# Editing a minibinder against a DUF3617 family protein

Our target was a DUF3617 family protein from Sphingomonadales.

Target sequence: METVKTMRVKQTLAALAIGASCMLAAPALGQKPPLAMLDELEHGDWELRERGVPGPARSICLDNGRKLIQLRHPGLACSSVIVDDKANDVTVQYTCKGQGYGRTHVRRETNALIQIESQGIVDGLPFSYVAEGRRAGACRG

Starting binder: DKEKKKKILEKAFEVLFNDPGVSEEELIEQLKKIIKNGYADEAESLVEEYDKKAPDGKFDIKKAFREAKNA

Predicted starting complex, target first:
């Protein structure tokens, strides 16, 4: 009886301590890098099929899944802020000073199949890009 | 086609006006380019709408738009 009552009080304090321990353990930088989901996507030739755009899909050689963040600003060294970084969903906002900005959401269905949505400004023009990406094979040299 | 482009611009403004990382200088620079590309009327309409929704927002967006328009 008394040990059970004491254990309930300690379990309450332990729950608070577990909560505090989880907060203390939250900054474990070495366990998973930011945007790990993008790094887990299969390398290779990917076909991006833009919603509402007839014709053939656009092909890209994806050797770095982070390239998906700024498809409308390719090759620019832009700053970025991670808005959401979940196991199967990432949202990143990026700014290319003087060249525009974008906000990109990538949802992983499999490591070979994604949904991507990106909107922003490129060279003073608004853009909205919604596409399905699928790995189609090895990159062609 | 103008209505579709206004809706796309609206999404871009939502990103721009709510981004904690965008400076006032970058905001004004982007507004200048939007105006130069022929979206001045659409941008003014959206600026007025956002100013009414968030008068205590990160920026005085009406002032930023006036500055961009006058440059």
């Amino acid at each position: 009886m008394e040990t059970v009552k004491t254990m309930r009080v300690k379990q309450t304090l332990a729950a608070l301590a577990i909560g505090a321990s989880c907060m203390l353990a939250a900054p474990a930088l070495g366990q998973k890098p930011p945007l790990a989901m993008l790094d887990e996507l299969e390398h290779g030739d990917w076909e991006l099929r833009e919603r509402g755009v007839p014709g053939p899909a656009r092909s890209i050689c994806l050797d770095n899944g982070r390239k998906l963040i700024q498809l409308r600003h390719p090759g620019l060294a832009c700053s970025s802020v991670i808005v959401d970084d979940k196991a199967n969903d990432v949202t990143v906002q990026y700014t290319c000073k003087g060249q525009g900005y974008g906000r990109t959401h990538v949802r992983r269905e499999t490591n070979a199949l994604i949904q991507i949505e990106s909107q922003g400004i490129v060279d003073g023009l608004p853009f909205s890009y919604v596409a399905e990406g699928r790995r189609a094979g090895a990159c062609r040299g | 086609d103008k209505e579709k482009k206004k809706k796309i611009l609206e999404k871009a403004f939502e990103v721009l006006f709510n981004d904690p990382g965008v400076s006032e200088e970058e905001l004004i620079e982007q507004l200048k380019k939007i105006i130069k590309n022929g979206y001045a009327d659409e941008a003014e309409s959206l600026v007025e709408e956002y100013d009414k929704k968030a008068p205590d927002g990160k920026f005085d967006i009406k002032k930023a738009f006036r500055e961009a328009k006058n440059a």

Every structure and binding outcome here was computed rather than measured.

## Round 1

Relative to the starting design, our first parent, K5R, I8L, K11N and D19N were predicted to favor complex formation. In the binder's first loop, N19 still lay against target Q93, but its hydrogen bond moved from Q93 to T95. On helix 1, L8 covered target P126, F127 and S128 as isoleucine had, while R5 and N11 offered little contact. No single edit could claim the credit, and all four went forward.

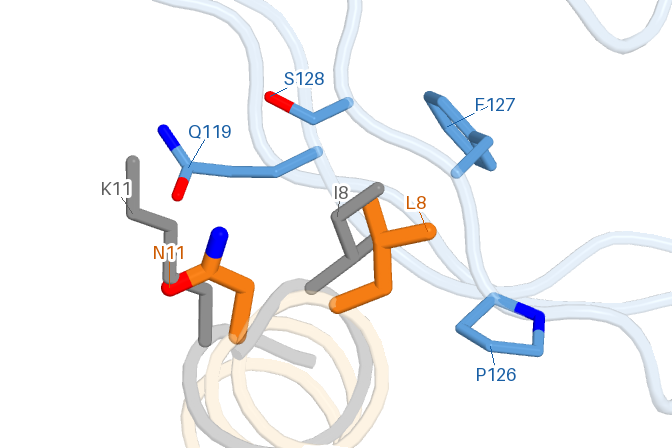
I8L and K11N beside target Q119, P126, F127 and S128, with old side chains gray, new ones orange and target residues blue. Only one of the repeated predictions is pictured each time, with dashes for its possible hydrogen bonds; the text counts only contacts that most of the models share.

## Round 2

Given G21E, the variant was expected to surpass the parent in binding. The loop glycine had only grazed target T95. Glutamate rested against it and hydrogen-bonded to both S79 and T95, so a side chain able to reach those hydroxyl-bearing residues probably explained the gain. The edit was kept.

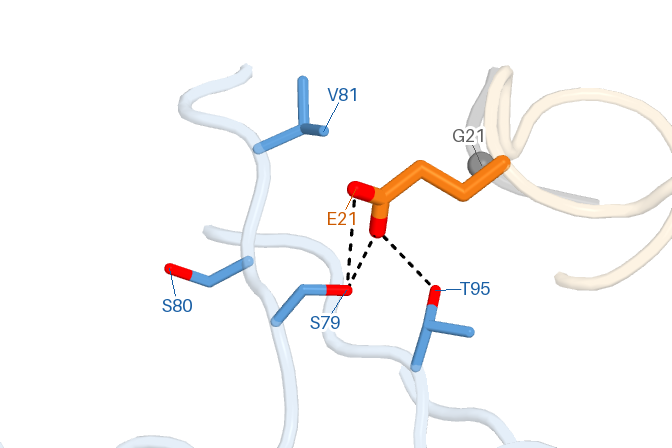
G21E beside target S79, V81 and T95.

## Round 3

For the modelled complex, F13L, V15I, E29V and I34V together enhanced affinity. On helix 1, the larger I15 kept target Y101 and R103, exchanging G102 and G120 for Q119. Binder L13, V29 and V34 made only glancing contact. Meanwhile, binder A12 regained a backbone hydrogen bond to target Y101, lost in round 1, and binder E21 let go of target S79. Perhaps helix 1 sat better on the target's strands. This became the parent.

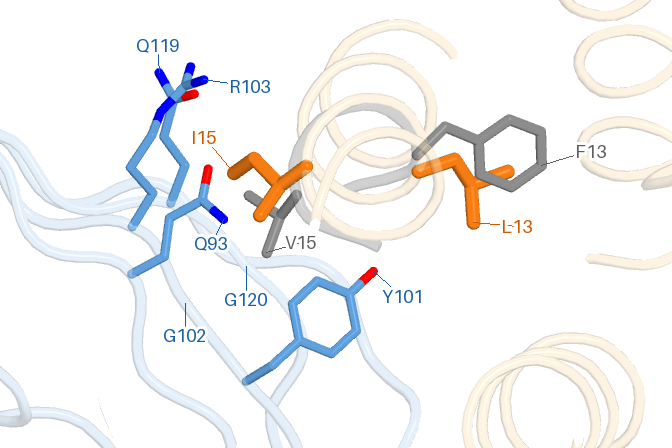
V15I and F13L beside target Y101, R103 and Q119.

## Round 4

With L13P, I15L, E21A and K33G, predicted affinity fell sharply, and the parent stayed. No reliable bound structure emerged, so we can only infer why. Proline may have disrupted helix 1, and glycine may have loosened helix 2 while removing K33's hydrogen bond to the backbone of target G98.

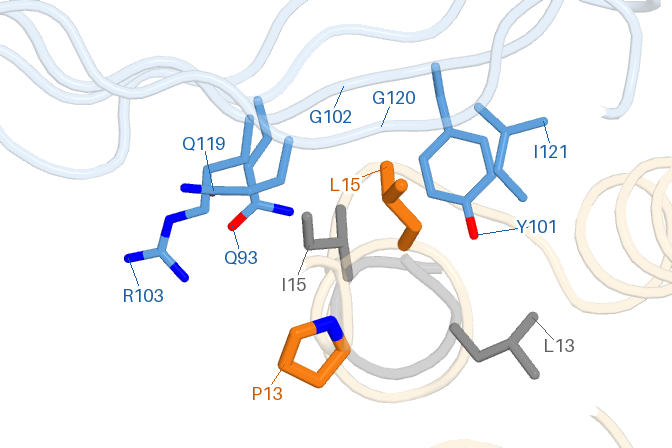
I15L and L13P beside target Y101, R103 and Q119.

## Round 5

The K6F, L27K and G57K variant was computed to engage the target more strongly than the parent. Yet none of these positions, in helix 1, helix 2 and a loop, contacted the target steadily before or after. Binder K33 gained contact with target G124, while binder N37 lost its hydrogen bond to target D123. The contacts left the gain unexplained, but all three edits carried forward.

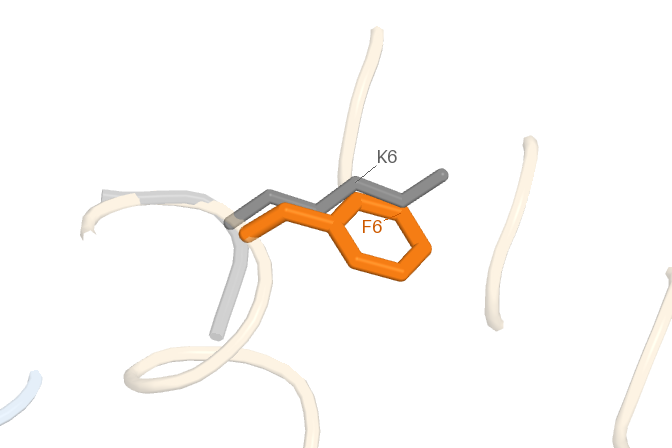
K6F, with no target residue close enough to draw.

## Round 6

Relative to the parent, E26D was predicted to disfavor complex formation strongly. From helix 2, E26 had leaned on target K97 and hydrogen-bonded to the backbone of G98. Aspartate made no lasting contact here. Notice that the charge was unchanged: being one methylene shorter probably made those contacts harder to maintain. The edit was dropped.

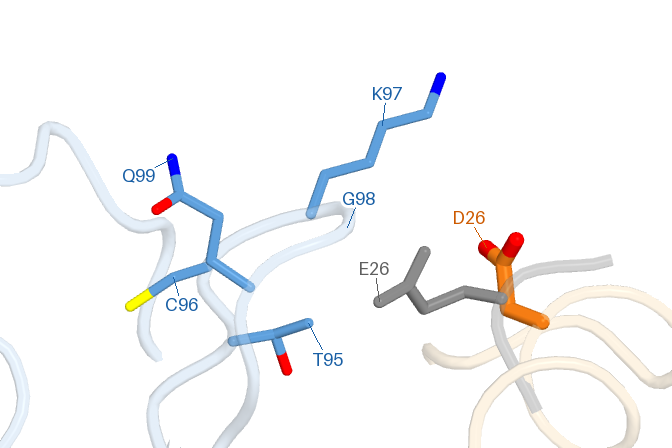
E26D beside target K97 and G98.

## Round 7

Given L13I, Q30L, K33N and V34S, the variant was expected to fall far short of the parent in binding. It could not be placed reliably and was set aside. On helix 2, Q30 had rested on target Y101, and K33 had reached target G98 and G124. Branched leucine and shorter asparagine may have been poor substitutes for those long polar side chains.

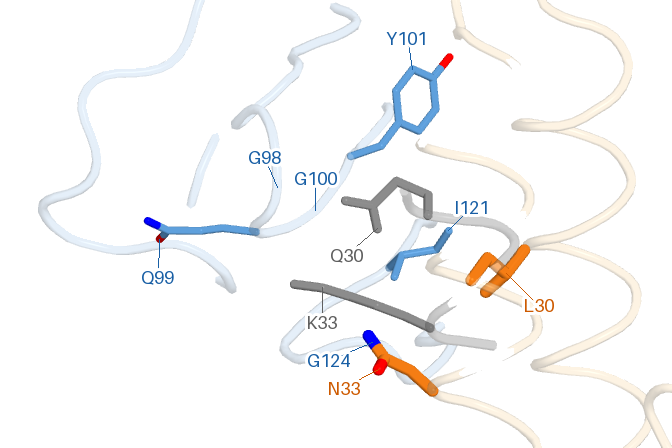
Q30L and K33N beside target G98, Y101 and G124.

## Round 8

In the modelled complex, D56E was roughly affinity-neutral. Neither acid touched the target steadily from this binder loop, and a new contact between binder Y39 and target L125 brought no clear benefit. The parent remained.

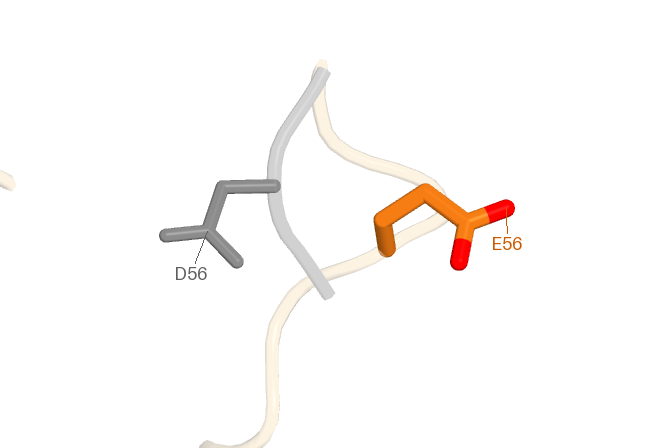
D56E, with no target residue near enough to show.

## Round 9

With N18D, S45K and D51A, predicted affinity more or less stayed put. Each edit changed a charge on helix 1 or 3, but neither old nor new side chains had stable target contacts, which probably explained the indifference. None was kept.

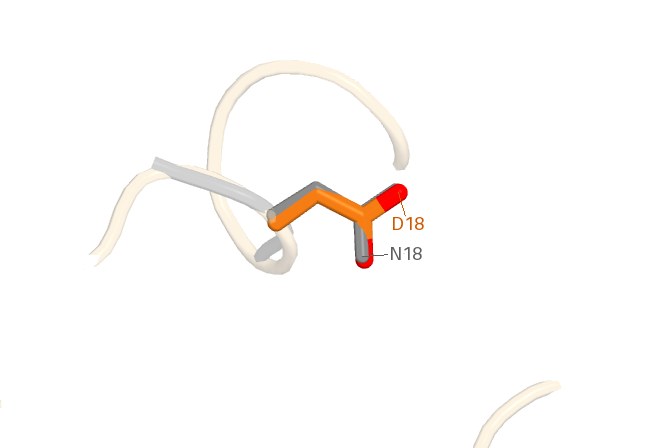
N18D, with no target residue within drawing distance.

## Round 10

The L9Q, A12Q, I15L and Y39S variant was predicted to engage the target far less strongly than the parent. It gave no trustworthy complex and was discarded. Binder L9 and Y39 had both contacted target P126, while binder A12 had nestled against target G120 and I121. Polar replacements plausibly stripped the proline of its nonpolar cover and crowded the alanine's site.

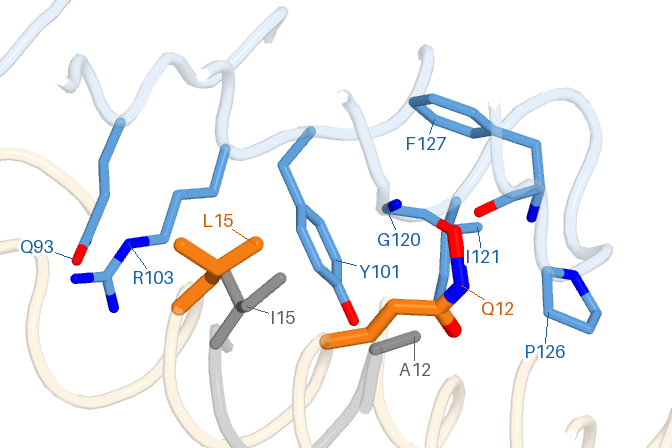
A12Q and I15L beside target Y101, R103, G120 and I121.

## Round 11

Relative to the parent, A12Y, L13K and V22I seemed to disfavor the computed complex heavily. The binding arrangement was uncertain, and the parent stood. Binder L13 and V22 had merely brushed the target, so my suspicion fell on A12Y, which put an aromatic ring where a methyl group had fitted against target G120 and I121. That edit was never tested alone.

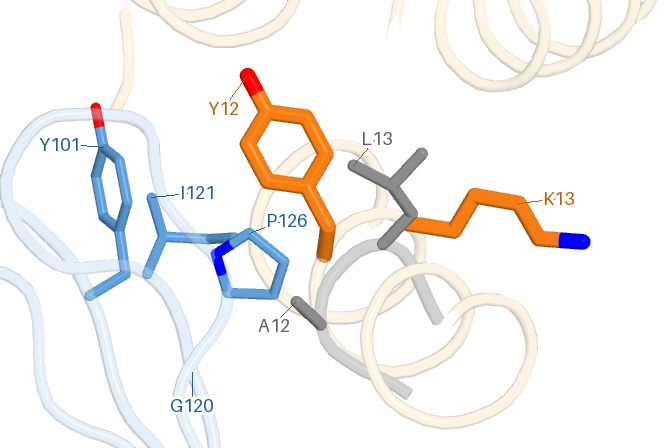
A12Y and L13K beside target Y101, G120 and I121.

## Round 12

Given L9K, N11L, A12L and E21Y, expected binding fell far below the parent's. This time the binder shifted. L11 added contact with target G120, and Y21 with target T95. But K9 lost target P126, and L12 kept only target I121, giving up G120 and the backbone hydrogen bond to Y101. Extra bulk may have displaced helix 1. These edits were dropped.

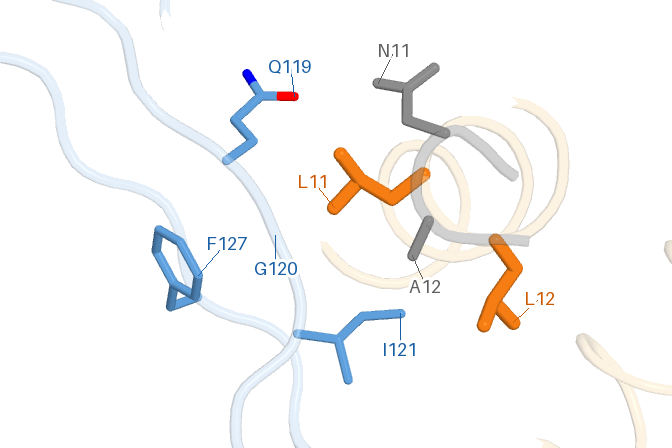
A12L and N11L beside target Q119, G120 and I121, with the old binder laid onto the new pose.

## Round 13

For the complex, I15Y, E26Q, Q30F and K33Q amounted to a large predicted loss of affinity. No dependable structure resulted, and none was retained. Binder I15 and Q30 had both touched target Y101, so two new rings may have crowded it. The glutamines also removed the charges from the side chains that had bonded to target G98.

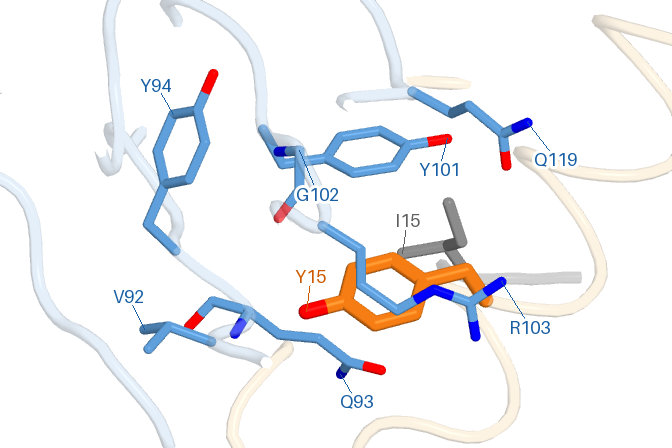
I15Y beside target Q93, Y101 and R103, with the variant laid onto the earlier design's pose.

## Round 14

With L8I, A12L, K33E and V34I, predicted affinity dropped steeply, leaving the parent in place and no clear bound arrangement. Both isoleucines had been in the starting binder, making the other edits likelier causes. A12L again enlarged a close-fitting residue, and K33E replaced a hydrogen-bond donor to the backbone of target G98 with an acceptor.

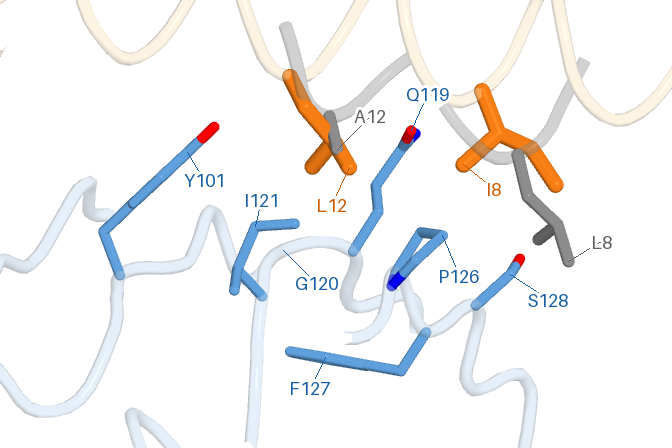
A12L and L8I beside target G120, I121, P126 and F127.

## Round 15

The A12G, L13I, E26D and N37A variant was modelled as engaging the target much less strongly than the parent. Binder G12 kept the backbone hydrogen bond to target Y101 but lost alanine's packing on G120 and I121. On helix 2, A37 still touched target G124 and L125, without asparagine's hydrogen bond. Unlike in round 6, D26 preserved glutamate's contacts, so aspartate could reach, though perhaps at a cost. The causes could not be separated, and nothing was kept.

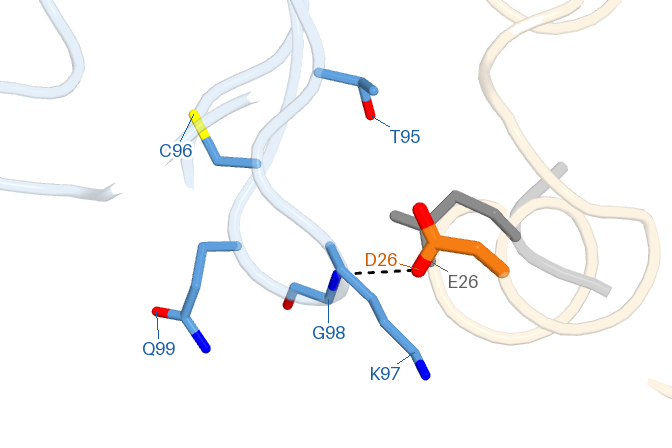
E26D beside target K97, G98 and Q99.

## Round 16

Relative to the parent, L13E, I15V, K33S and V34M were predicted to disfavor complex formation greatly. The variant had no convincing placement and was rejected. Serine was probably too short to bridge target G98 and G124 as K33 had, while L13E brought a charge near target Y101.

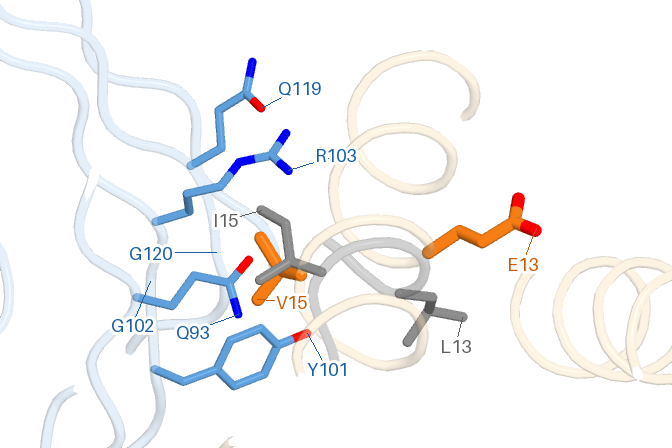
I15V and L13E beside target Y101, R103 and Q119, with the variant laid onto the earlier design's pose.

## What the predictions favored

The best design came from round 5, combining the edits of rounds 1, 2, 3 and 5. It was predicted to bind far better than the start, with a confidently modelled interface.

Final binder: DKEKRFKLLENALEILFNNPEVSEEEKIVQLKKVIKNGYADEAESLVEEYDKKAPDKKFDIKKAFREAKNA

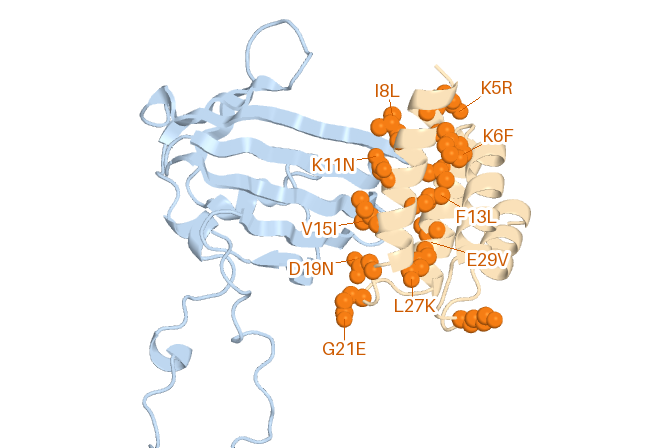
The final complex, with the target pale blue, the binder pale orange and side chains that differ from the start as orange spheres.

So what did this target want? Along binder helix 1, the predictions favored aliphatic side chains against the target's strands: L8 and L9 at P126, I15 at Y101, R103 and Q119, and L16 at Y101. Between them, small A12 fitted against target G120 and I121. Binder N11, E21 and Y39 added contacts with target Q119, V81 and P126, respectively.

Along helix 2, they favored polar side chains with enough reach: E26 and K33 bonding to the backbone of target G98, N37 to that of G124, and Q30 lying against target Y101.

The clearest thing to avoid was shortening binder E26. Every variant replacing A12 or K33 also fared far worse in the predictions, although always alongside other edits, so I would keep that alanine and that lysine too.